The site on this helix-turn-helix DNA binding domain protein posed a problem of charge. Its two helices carry a run of glutamates beside a modest patch of nonpolar side chains, a histidine and an arginine, and carboxylates are costly to take out of water. All structures and binding outcomes here were computed, and none was measured.

The target sequence was: MSEVQVHTVAGKLRSEIEEKGFVDIGIGAADHFAVTPSELTSAVALLQEEEGFKLQKYRVQKLGTDNFVTITVLQGSDPKYKAVFDEFNKIEGDK

The starting antibody Fv was: VH: EVQLVESGGGLVQPGGSLRLSCAASGLTLNNRGMRWVRQAPGKGLEWVSLILDERFRLYADSVKGRFIISRHNSKNILYLQMNSLRAEDTAVYFCARDLIASGKSVWGQGTAVTVSA VL: DIQLTQSPSFLSASVGDRVTITCRASQGISNSRAWYQQKPGRAPKLLIYATSKLASGVPSRFSGSGSGTVFTLTISSLQPEDFATYYCQQRNLGRWTFGQGTKLEIK

Predicted complex (target, then binder):
């Protein structure tokens, strides 16, 4: 495992969270960031411990269908992003 | 009750080696960030190392290449293997776990290391 | 990479005083700023995290604030048990940096 790759992707995740309030870390995220799944997992864990970012799952409606998908995000705790979190949180206790 | 207890400190000559242990109770250590922090006599706090999981470890520049942090998950023990010891490594060594999302930080009592000819 | 400088390094004050300790970072990285209290012969105790949030069990006379490269710890009414050394801290991608400490002596 490359410490450089973990630090690099952690920086990208943090920047996206600062910009948007969250970042998608579900299926395909490791490929998107060009890292291994293990490197992504380590970067997420580091940000959770260091920044207090929260790992959350949401059910969101798939565009143009009645189907729902579960997305997994790492989200910031800054109150200014609350509206973004509320938009994602369509079903409490979702399965 | 969450507790961390360090052990393994002592007197060692320059160039020698020593292994510190940190036993945890009231929590499991696996897949959790654990840290070593040291404090030279009469001096401030200096972060030494982090182990996040089995694959991700960080070290302060002053100890990189000489110290190895590790963890035995089933025994719930954190280790710090210290090699090529120098006089400036003389300090009390603390293990620590941060639970920043819940506003908590758990530290052990420290174990003293003296590096002297 | 990040250096933290505390001021003052030593402070003598009376019970009931309002005291402020300042920490200056060489770079402002994130809201991962903390303050610790350490009494002689004891492990450090977390007081403030995320710049301004009180740690569990910490009295409300302690408060933190700051933005950019400067952040502060304030004790609004100093008590005898507040005699200690105080350290600021910043975190960056798993690395911790501590200030040099401020020794607070009660007159």
């Amino acid at each position: 495992m490359s410490e450089v790759q973990v630090h690099t992707v952690a920086g990208k995740l943090r920047s996206e969270i600062e910009e948007k309030g969250f970042v998608d870390i579900g299926i395909g995220a490791a490929d998107h960031f060009a890292v291994t799944p293990s490197e992504l997992t380590s970067a997420v864990a580091l940000l959770q411990e260091e920044e207090g970012f929260k790992l959350q799952k949401y059910r969101v409606q798939k565009l143009g269908t009645d189907n729902f998908v579960t997305i997994t995000v790492l989200q910031g705790s800054d109150p200014k992003y609350k509206a973004v979190f509320d938009e994602f949180n369509k079903i409490e206790g979702d399965k | 009750e969450v507790q961390l207890v360090e052990s393994g400190g002592g007197l060692v000559q320059p160039g020698g080696s020593l292994r510190l242990s940190c036993a945890a109770s009231g929590l499991t250590l696996n897949n959790r960030g654990m840290r070593w922090v040291r404090q030279a006599p009469g001096k401030g706090l200096e972060w030494v190392s982090l182990i996040l999981d089995e694959r991700f470890r960080l070290y302060a520049d002053s100890v990189k290449g000489r110290f190895i942090i590790s963890r035995h998950n089933s025994k719930n023990i954190l280790y710090l293997q210290m090699n090529s010891l120098r006089a400036e490594d003389t300090a009390v060594y603390f293990c620590a776990r941060d639970l920043i999302a819940s506003g908590k930080s758990v530290w052990g009592q420290g174990t003293a290391v003296t590096v002297s000819a | 990479d990040i250096q933290l400088t505390q001021s003052p390094s030593f402070l003598s004050a009376s019970v009931g005083d309002r005291v402020t300790i300042t920490c200056r970072a060489s770079q402002g990285i994130s809201n991962s700023r903390a303050w610790y209290q350490q009494k002689p012969g004891r492990a450090p105790k977390l007081l403030i995290y995320a710049t301004s949030k009180l740690a569990s069990g910490v009295p409300s006379r302690f408060s933190g604030s700051g933005s950019g490269t400067v952040f502060t710890l304030t004790i609004s009414s100093l008590q005898p048990e507040d005699f200690a050394t105080y350290y600021c801290q910043q975190r960056n991608l798993g690395r911790w940096t501590f200030g040099q400490g401020t020794k607070l002596e009660i007159k």

Numbering is sequential along each chain. Binder residues are marked VH or VL, and the glutamate run is target Glu49, Glu50 and Glu51. At the outset, VH Arg35 formed a salt bridge with target Glu49, CDR-H2 lay across both helices, and CDR-L3 reached target His7, Arg14 and Glu50. Each trial was compared with the incumbent, the best design up to that point.

## Trial 1: VL Gly94

Asparagine in place of VL Gly94 gave a poorer predicted binder. The glycine backbone had hydrogen-bonded to target Glu50, whereas the variant could not be placed reliably. This turn may have lacked room for a side chain, or needed a conformation that glycine adopts more easily.

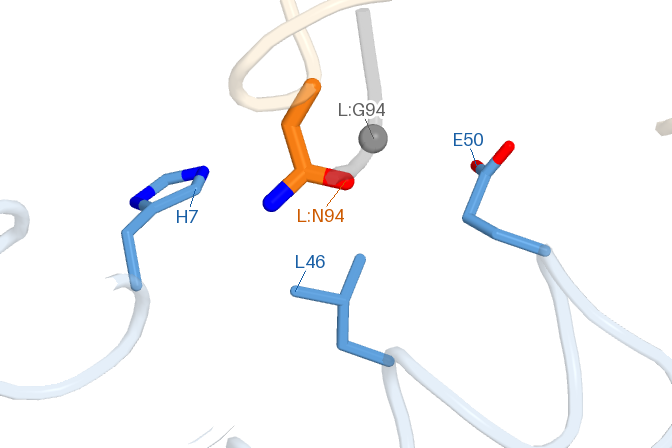
Asparagine in place of VL Gly94 near target His7, Leu46 and Glu50, with the old residue gray, the new orange and the target's blue. In every panel, a dashed line is a polar contact in that particular model; the text goes by what most predictions agree on, which may be fewer bonds.

## Trial 2: VL Leu93

With arginine in place of VL Leu93, predicted affinity hardly moved, and leucine stayed. Arginine kept the contact with target His7 and the backbone hydrogen bond to Glu50, but lost leucine's backbone bond to His7 and its contact with Arg14. Its long aliphatic stem may have partly stood in for leucine.

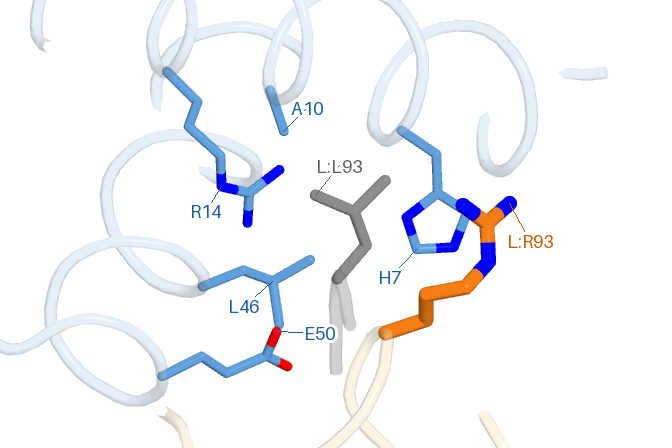
Arginine in place of VL Leu93, with target His7, Arg14 and Glu50.

## Trial 3: VH Leu99 and Ile100

Aspartate in place of VH Leu99, together with phenylalanine in place of VH Ile100, increased predicted affinity, and both were carried forward. Neither residue at VH position 99 touched the target consistently. Isoleucine had rested against target Glu49, while the new ring lay against Glu50. That glutamate also gained a salt bridge with VH Arg35 and lost its bond to the VL Leu93 backbone. Better charge pairing may have helped, but neither substitution could be credited alone.

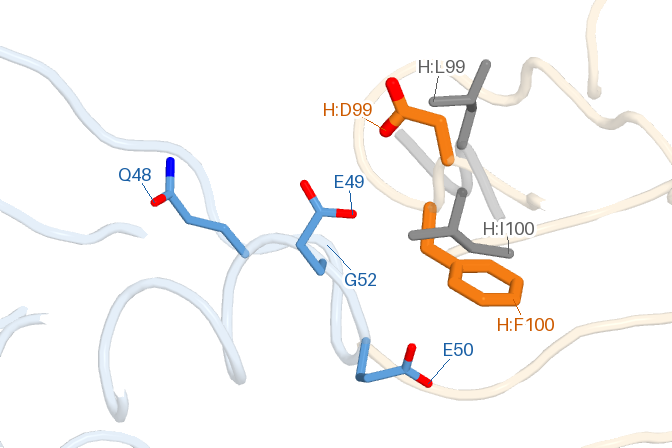
Aspartate in place of VH Leu99 and phenylalanine in place of VH Ile100, with target Gln48, Glu49 and Glu50.

## Trial 4: VH Asp53

Asparagine in place of VH Asp53 left predicted affinity about level and was not kept. Aspartate only grazed target Ser42 in the incumbent's model, and the amide formed a hydrogen bond with it. The negative charge therefore seemed dispensable when size and polarity were preserved.

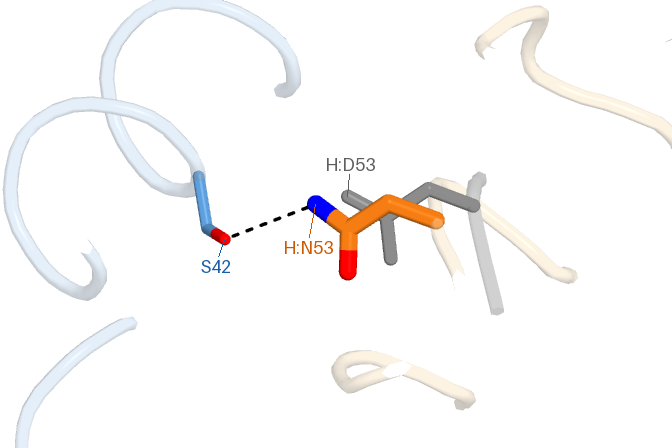
Asparagine in place of VH Asp53, beside target Ser42.

## Trial 5: VH Leu58 and VL Gly94

A design with arginine in place of VH Leu58 and valine in place of VL Gly94 was expected to be a much weaker binder. Leucine had lain against target Glu3 and His7, and glycine had skimmed Leu46 and Glu50. The variant had no dependable binding geometry. Trial 1 cast suspicion on the loss of glycine, although the arginine could also have contributed.

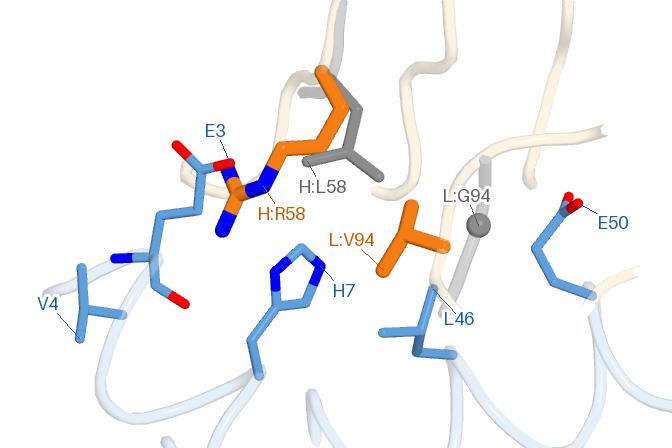
Arginine in place of VH Leu58 and valine in place of VL Gly94, overlaid on the earlier design's pose with target Glu3, His7, Leu46 and Glu50.

## Trial 6: VH Phe56

Tyrosine in place of VH Phe56 made a better predicted binder, which became the incumbent. Both rings covered target Glu3, Val6, His7 and Leu46. The differences lay nearby: VH Arg55 gained contact with target Ser2 and Glu39 and a backbone-to-backbone hydrogen bond with Glu3, while VH Leu58 left target His7. The hydroxyl may have suited the patch's polar rim and shifted how the loop sat.

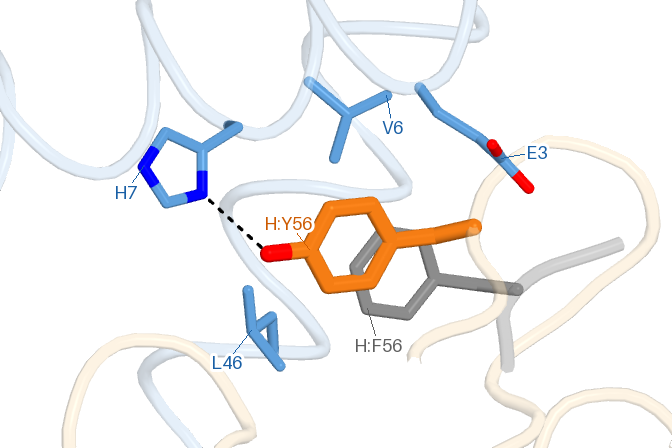
Tyrosine in place of VH Phe56, with target Glu3, Val6, His7 and Leu46.

## Trial 7: VH Phe100

Predicted affinity was essentially unchanged by leucine in place of VH Phe100, so phenylalanine remained. Leucine preserved the main-chain hydrogen bond with target Glu49 and the contact with Glu50, and also leaned on Glu49. An aromatic ring was apparently not required.

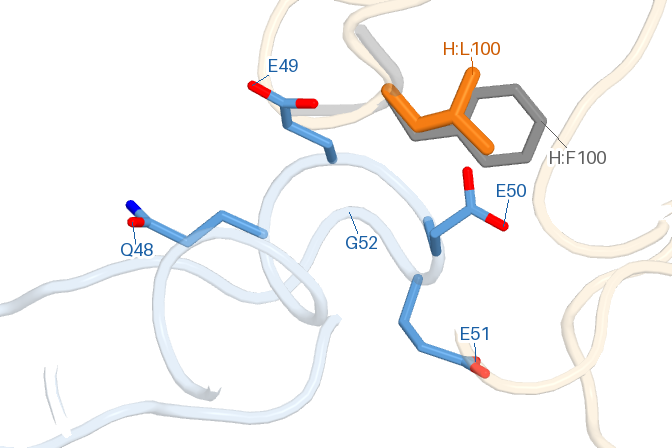
Leucine in place of VH Phe100, with target Glu49, Glu50 and Glu51.

## Trial 8: VH Gly33

Tryptophan in place of VH Gly33 decreased predicted affinity sharply. The glycine backbone had hydrogen-bonded to target Glu49, and no trustworthy complex emerged with tryptophan. The bulky indole probably prevented the close approach that this bond needed.

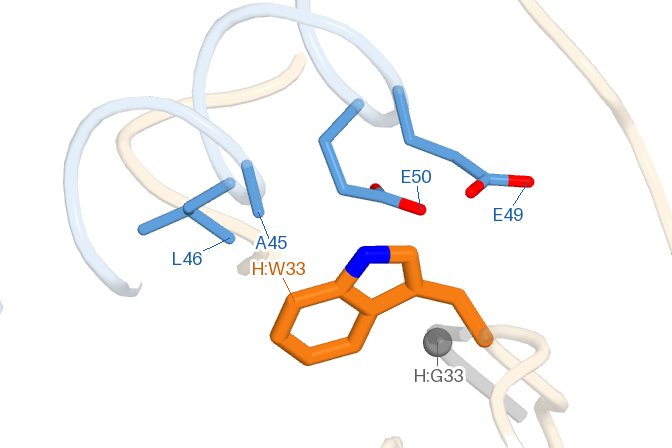
Tryptophan in place of VH Gly33, with target Ala45, Leu46, Glu49 and Glu50.

## Trial 9: VL Arg91

Lysine in place of VL Arg91 was expected to give a weaker binder. Arginine had formed a salt bridge with target Glu50 and a hydrogen bond to the Glu49 backbone. Lysine still touched Glu50 but made neither bond, and VH Arg55 lost contacts around target Ser38, Glu39 and Ser42. Positive charge alone seemed insufficient, perhaps because the broad guanidinium group can span acceptors that a single amine cannot.

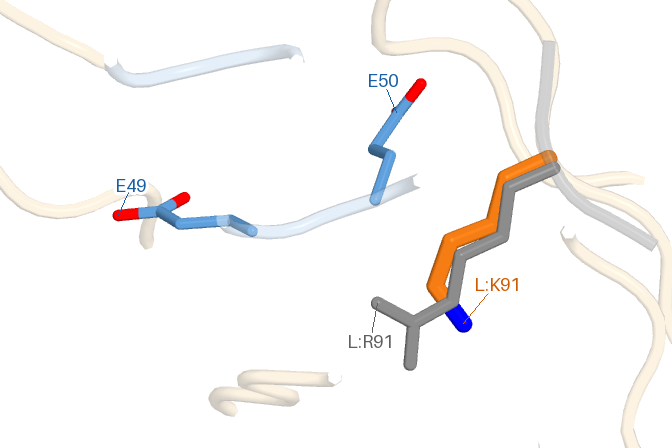
Lysine in place of VL Arg91, with target Glu49 and Glu50.

## Trial 10: VL Leu93

Phenylalanine in place of VL Leu93 produced a poorer predicted binder. Like leucine, it met target His7, Ala10 and Arg14, and it added a backbone hydrogen bond to Glu50. However, VH Arg35 lost its salt bridge to target Glu50, and VH Gly33 and VH Asp53 lost their hydrogen bonds to target Glu49 and Ser42, respectively. Accommodating the ring may have displaced the VH side of the interface.

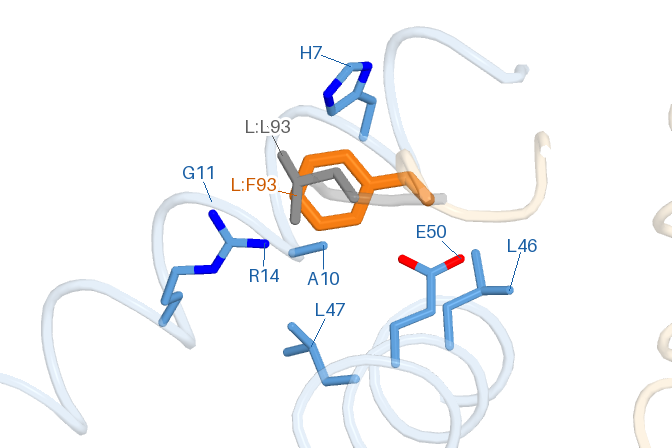
Phenylalanine in place of VL Leu93, with target His7, Ala10, Arg14 and Glu50.

## Trial 11: VH Phe100 and VL Ser32

Combining leucine in place of VH Phe100 with arginine in place of VL Ser32 gave a comparable predicted binder, and neither was adopted. Leucine again held the backbone bond to target Glu49. Where serine had only brushed target Glu50 and Glu51, arginine formed salt bridges with Glu18 and Glu51, but also came close to target Arg14. That repulsion may have offset the new pairings.

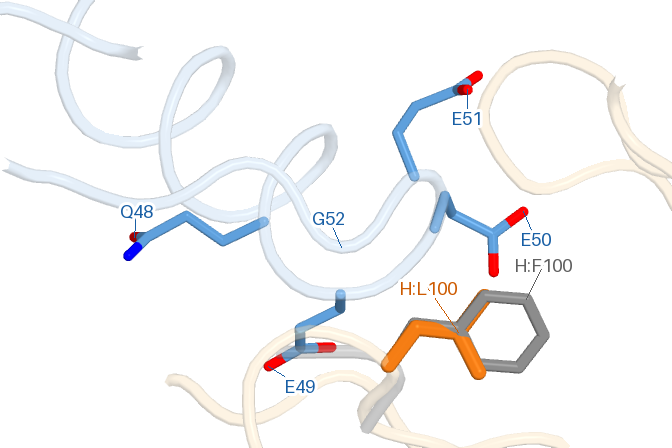
Leucine in place of VH Phe100, shown with target Gln48 through Gly52.

## Trial 12: VH Asp53

With serine in place of VH Asp53, predicted affinity decreased greatly. In this incumbent, aspartate hydrogen-bonded to target Ser42, which the shorter serine scarcely reached. VH Arg55 also lost its bonds to the backbones of target Glu3 and Ser38. Since asparagine had been tolerated, the position probably needed enough polar reach to brace the loop.

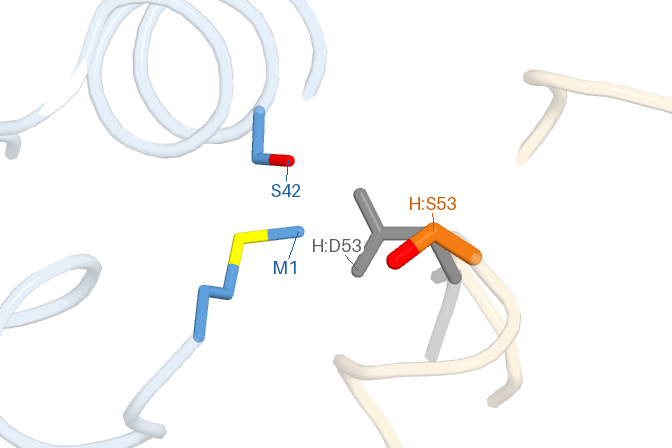
Serine in place of VH Asp53, with target Met1 and Ser42.

## Trial 13: VL Leu93

Asparagine in place of VL Leu93 yielded a far poorer predicted binder. It gained hydrogen bonds to target His7, through its backbone, and to Arg14, but gave up leucine's packing against Ala10 and Arg14. The backbone bonds from VH Gly33 to target Glu49 and from VH Arg55 to target Glu3 also disappeared. Alongside the arginine and phenylalanine results, this suggested a need for aliphatic surface that extra hydrogen bonds could not replace.

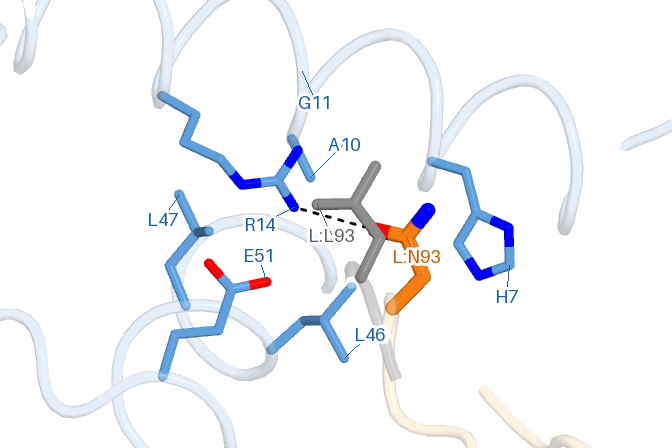
Asparagine in place of VL Leu93, with target His7, Ala10 and Arg14.

## Trial 14: VL Ile29

Tryptophan in place of VL Ile29 made no appreciable difference to predicted affinity, and the incumbent stood. Isoleucine had made only glancing contact with target Arg14 and Glu51, whereas the indole lay against Arg14 and Glu18. Covering these flexible, charged side chains may have offered little net benefit.

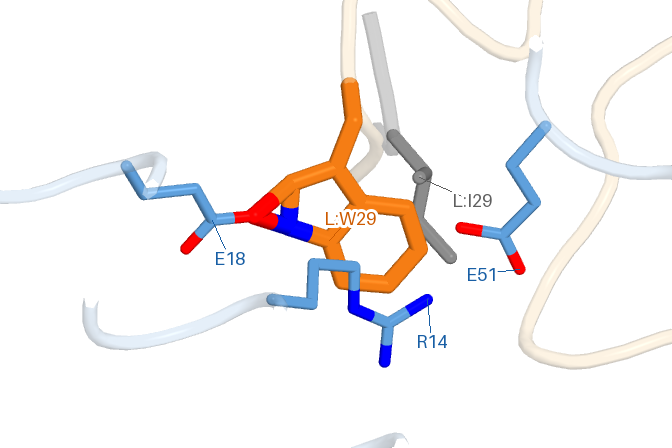
Tryptophan in place of VL Ile29, with target Arg14, Glu18 and Glu51.

## Trial 15: VH Phe100

The variant with tyrosine in place of VH Phe100 was expected to bind about as well as the incumbent and was not retained. It kept the backbone bond with target Glu49 and the contact with Glu50, and extended to Glu51. As with leucine, the shared contacts seemed to matter more than the exact side chain.

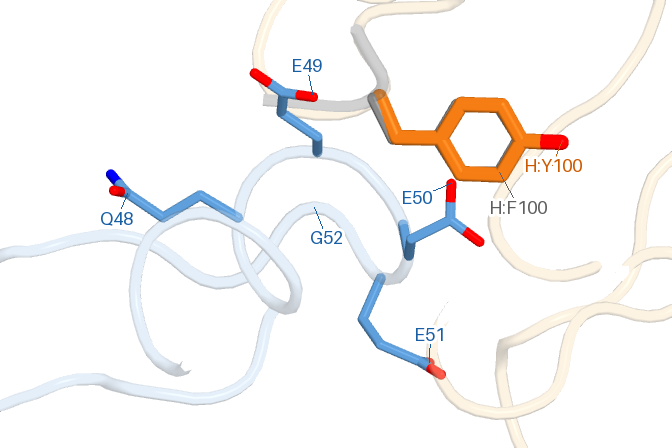
Tyrosine in place of VH Phe100, with target Glu49, Glu50 and Glu51.

## Trial 16: VH Asp98

Serine in place of VH Asp98 increased predicted affinity and was kept. Both residues made only marginal contact with target Glu49, so direct contacts did not explain the gain. Removing a negative charge near the glutamate run plausibly eased repulsion.

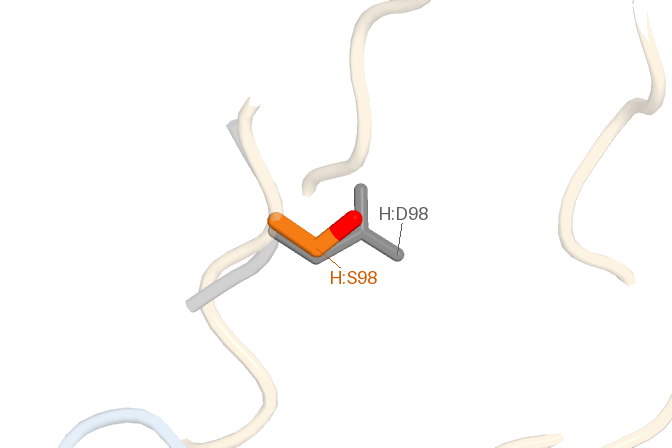
Serine in place of VH Asp98, with no target residue near enough to be drawn.

## The resulting design

The best design overall came from trial 16: VH: EVQLVESGGGLVQPGGSLRLSCAASGLTLNNRGMRWVRQAPGKGLEWVSLILDERYRLYADSVKGRFIISRHNSKNILYLQMNSLRAEDTAVYFCARSDFASGKSVWGQGTAVTVSA VL: DIQLTQSPSFLSASVGDRVTITCRASQGISNSRAWYQQKPGRAPKLLIYATSKLASGVPSRFSGSGSGTVFTLTISSLQPEDFATYYCQQRNLGRWTFGQGTKLEIK

It carried tyrosine in place of Phe56, serine in place of Asp98, aspartate in place of Leu99 and phenylalanine in place of Ile100, all in VH. It was expected to be a much stronger binder than the starting Fv, although confidence in its modelled interface was only moderate.

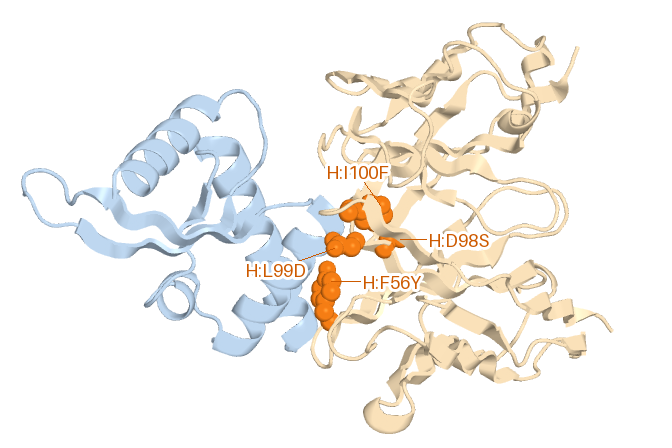
The whole final complex, with the target pale blue, the binder pale orange and the side chains that differ from the start as orange spheres.

## What the predictions favored

The predictions favored a binder that held target Glu49 and Glu50 with arginines at VH 35 and VL 91 and with backbone hydrogen bonds from VH Gly33 and VH position 100. Phenylalanine, leucine and tyrosine served about equally at the latter, while neutral serine was preferred to aspartate at nearby VH 98.

Across the helices, they favored tyrosine at VH 56, which covered target Val6, His7 and Leu46 and, in the final model, hydrogen-bonded to His7. Beside it, VH Arg55 linked both helices, and VH 53 appeared to need aspartate or asparagine to reach target Ser42. Leucine at VL 93 suited the surface formed by target His7, Ala10 and Arg14, though arginine was tolerated there in the starting design.

The predictions argued against bulk at VH Gly33 or VL Gly94, lysine at VL 91, serine at VH 53, and phenylalanine or asparagine at VL 93. Extra contacts from CDR-L1 brought no clear gain, and new local bonds did not compensate when the established contacts with the glutamates were lost.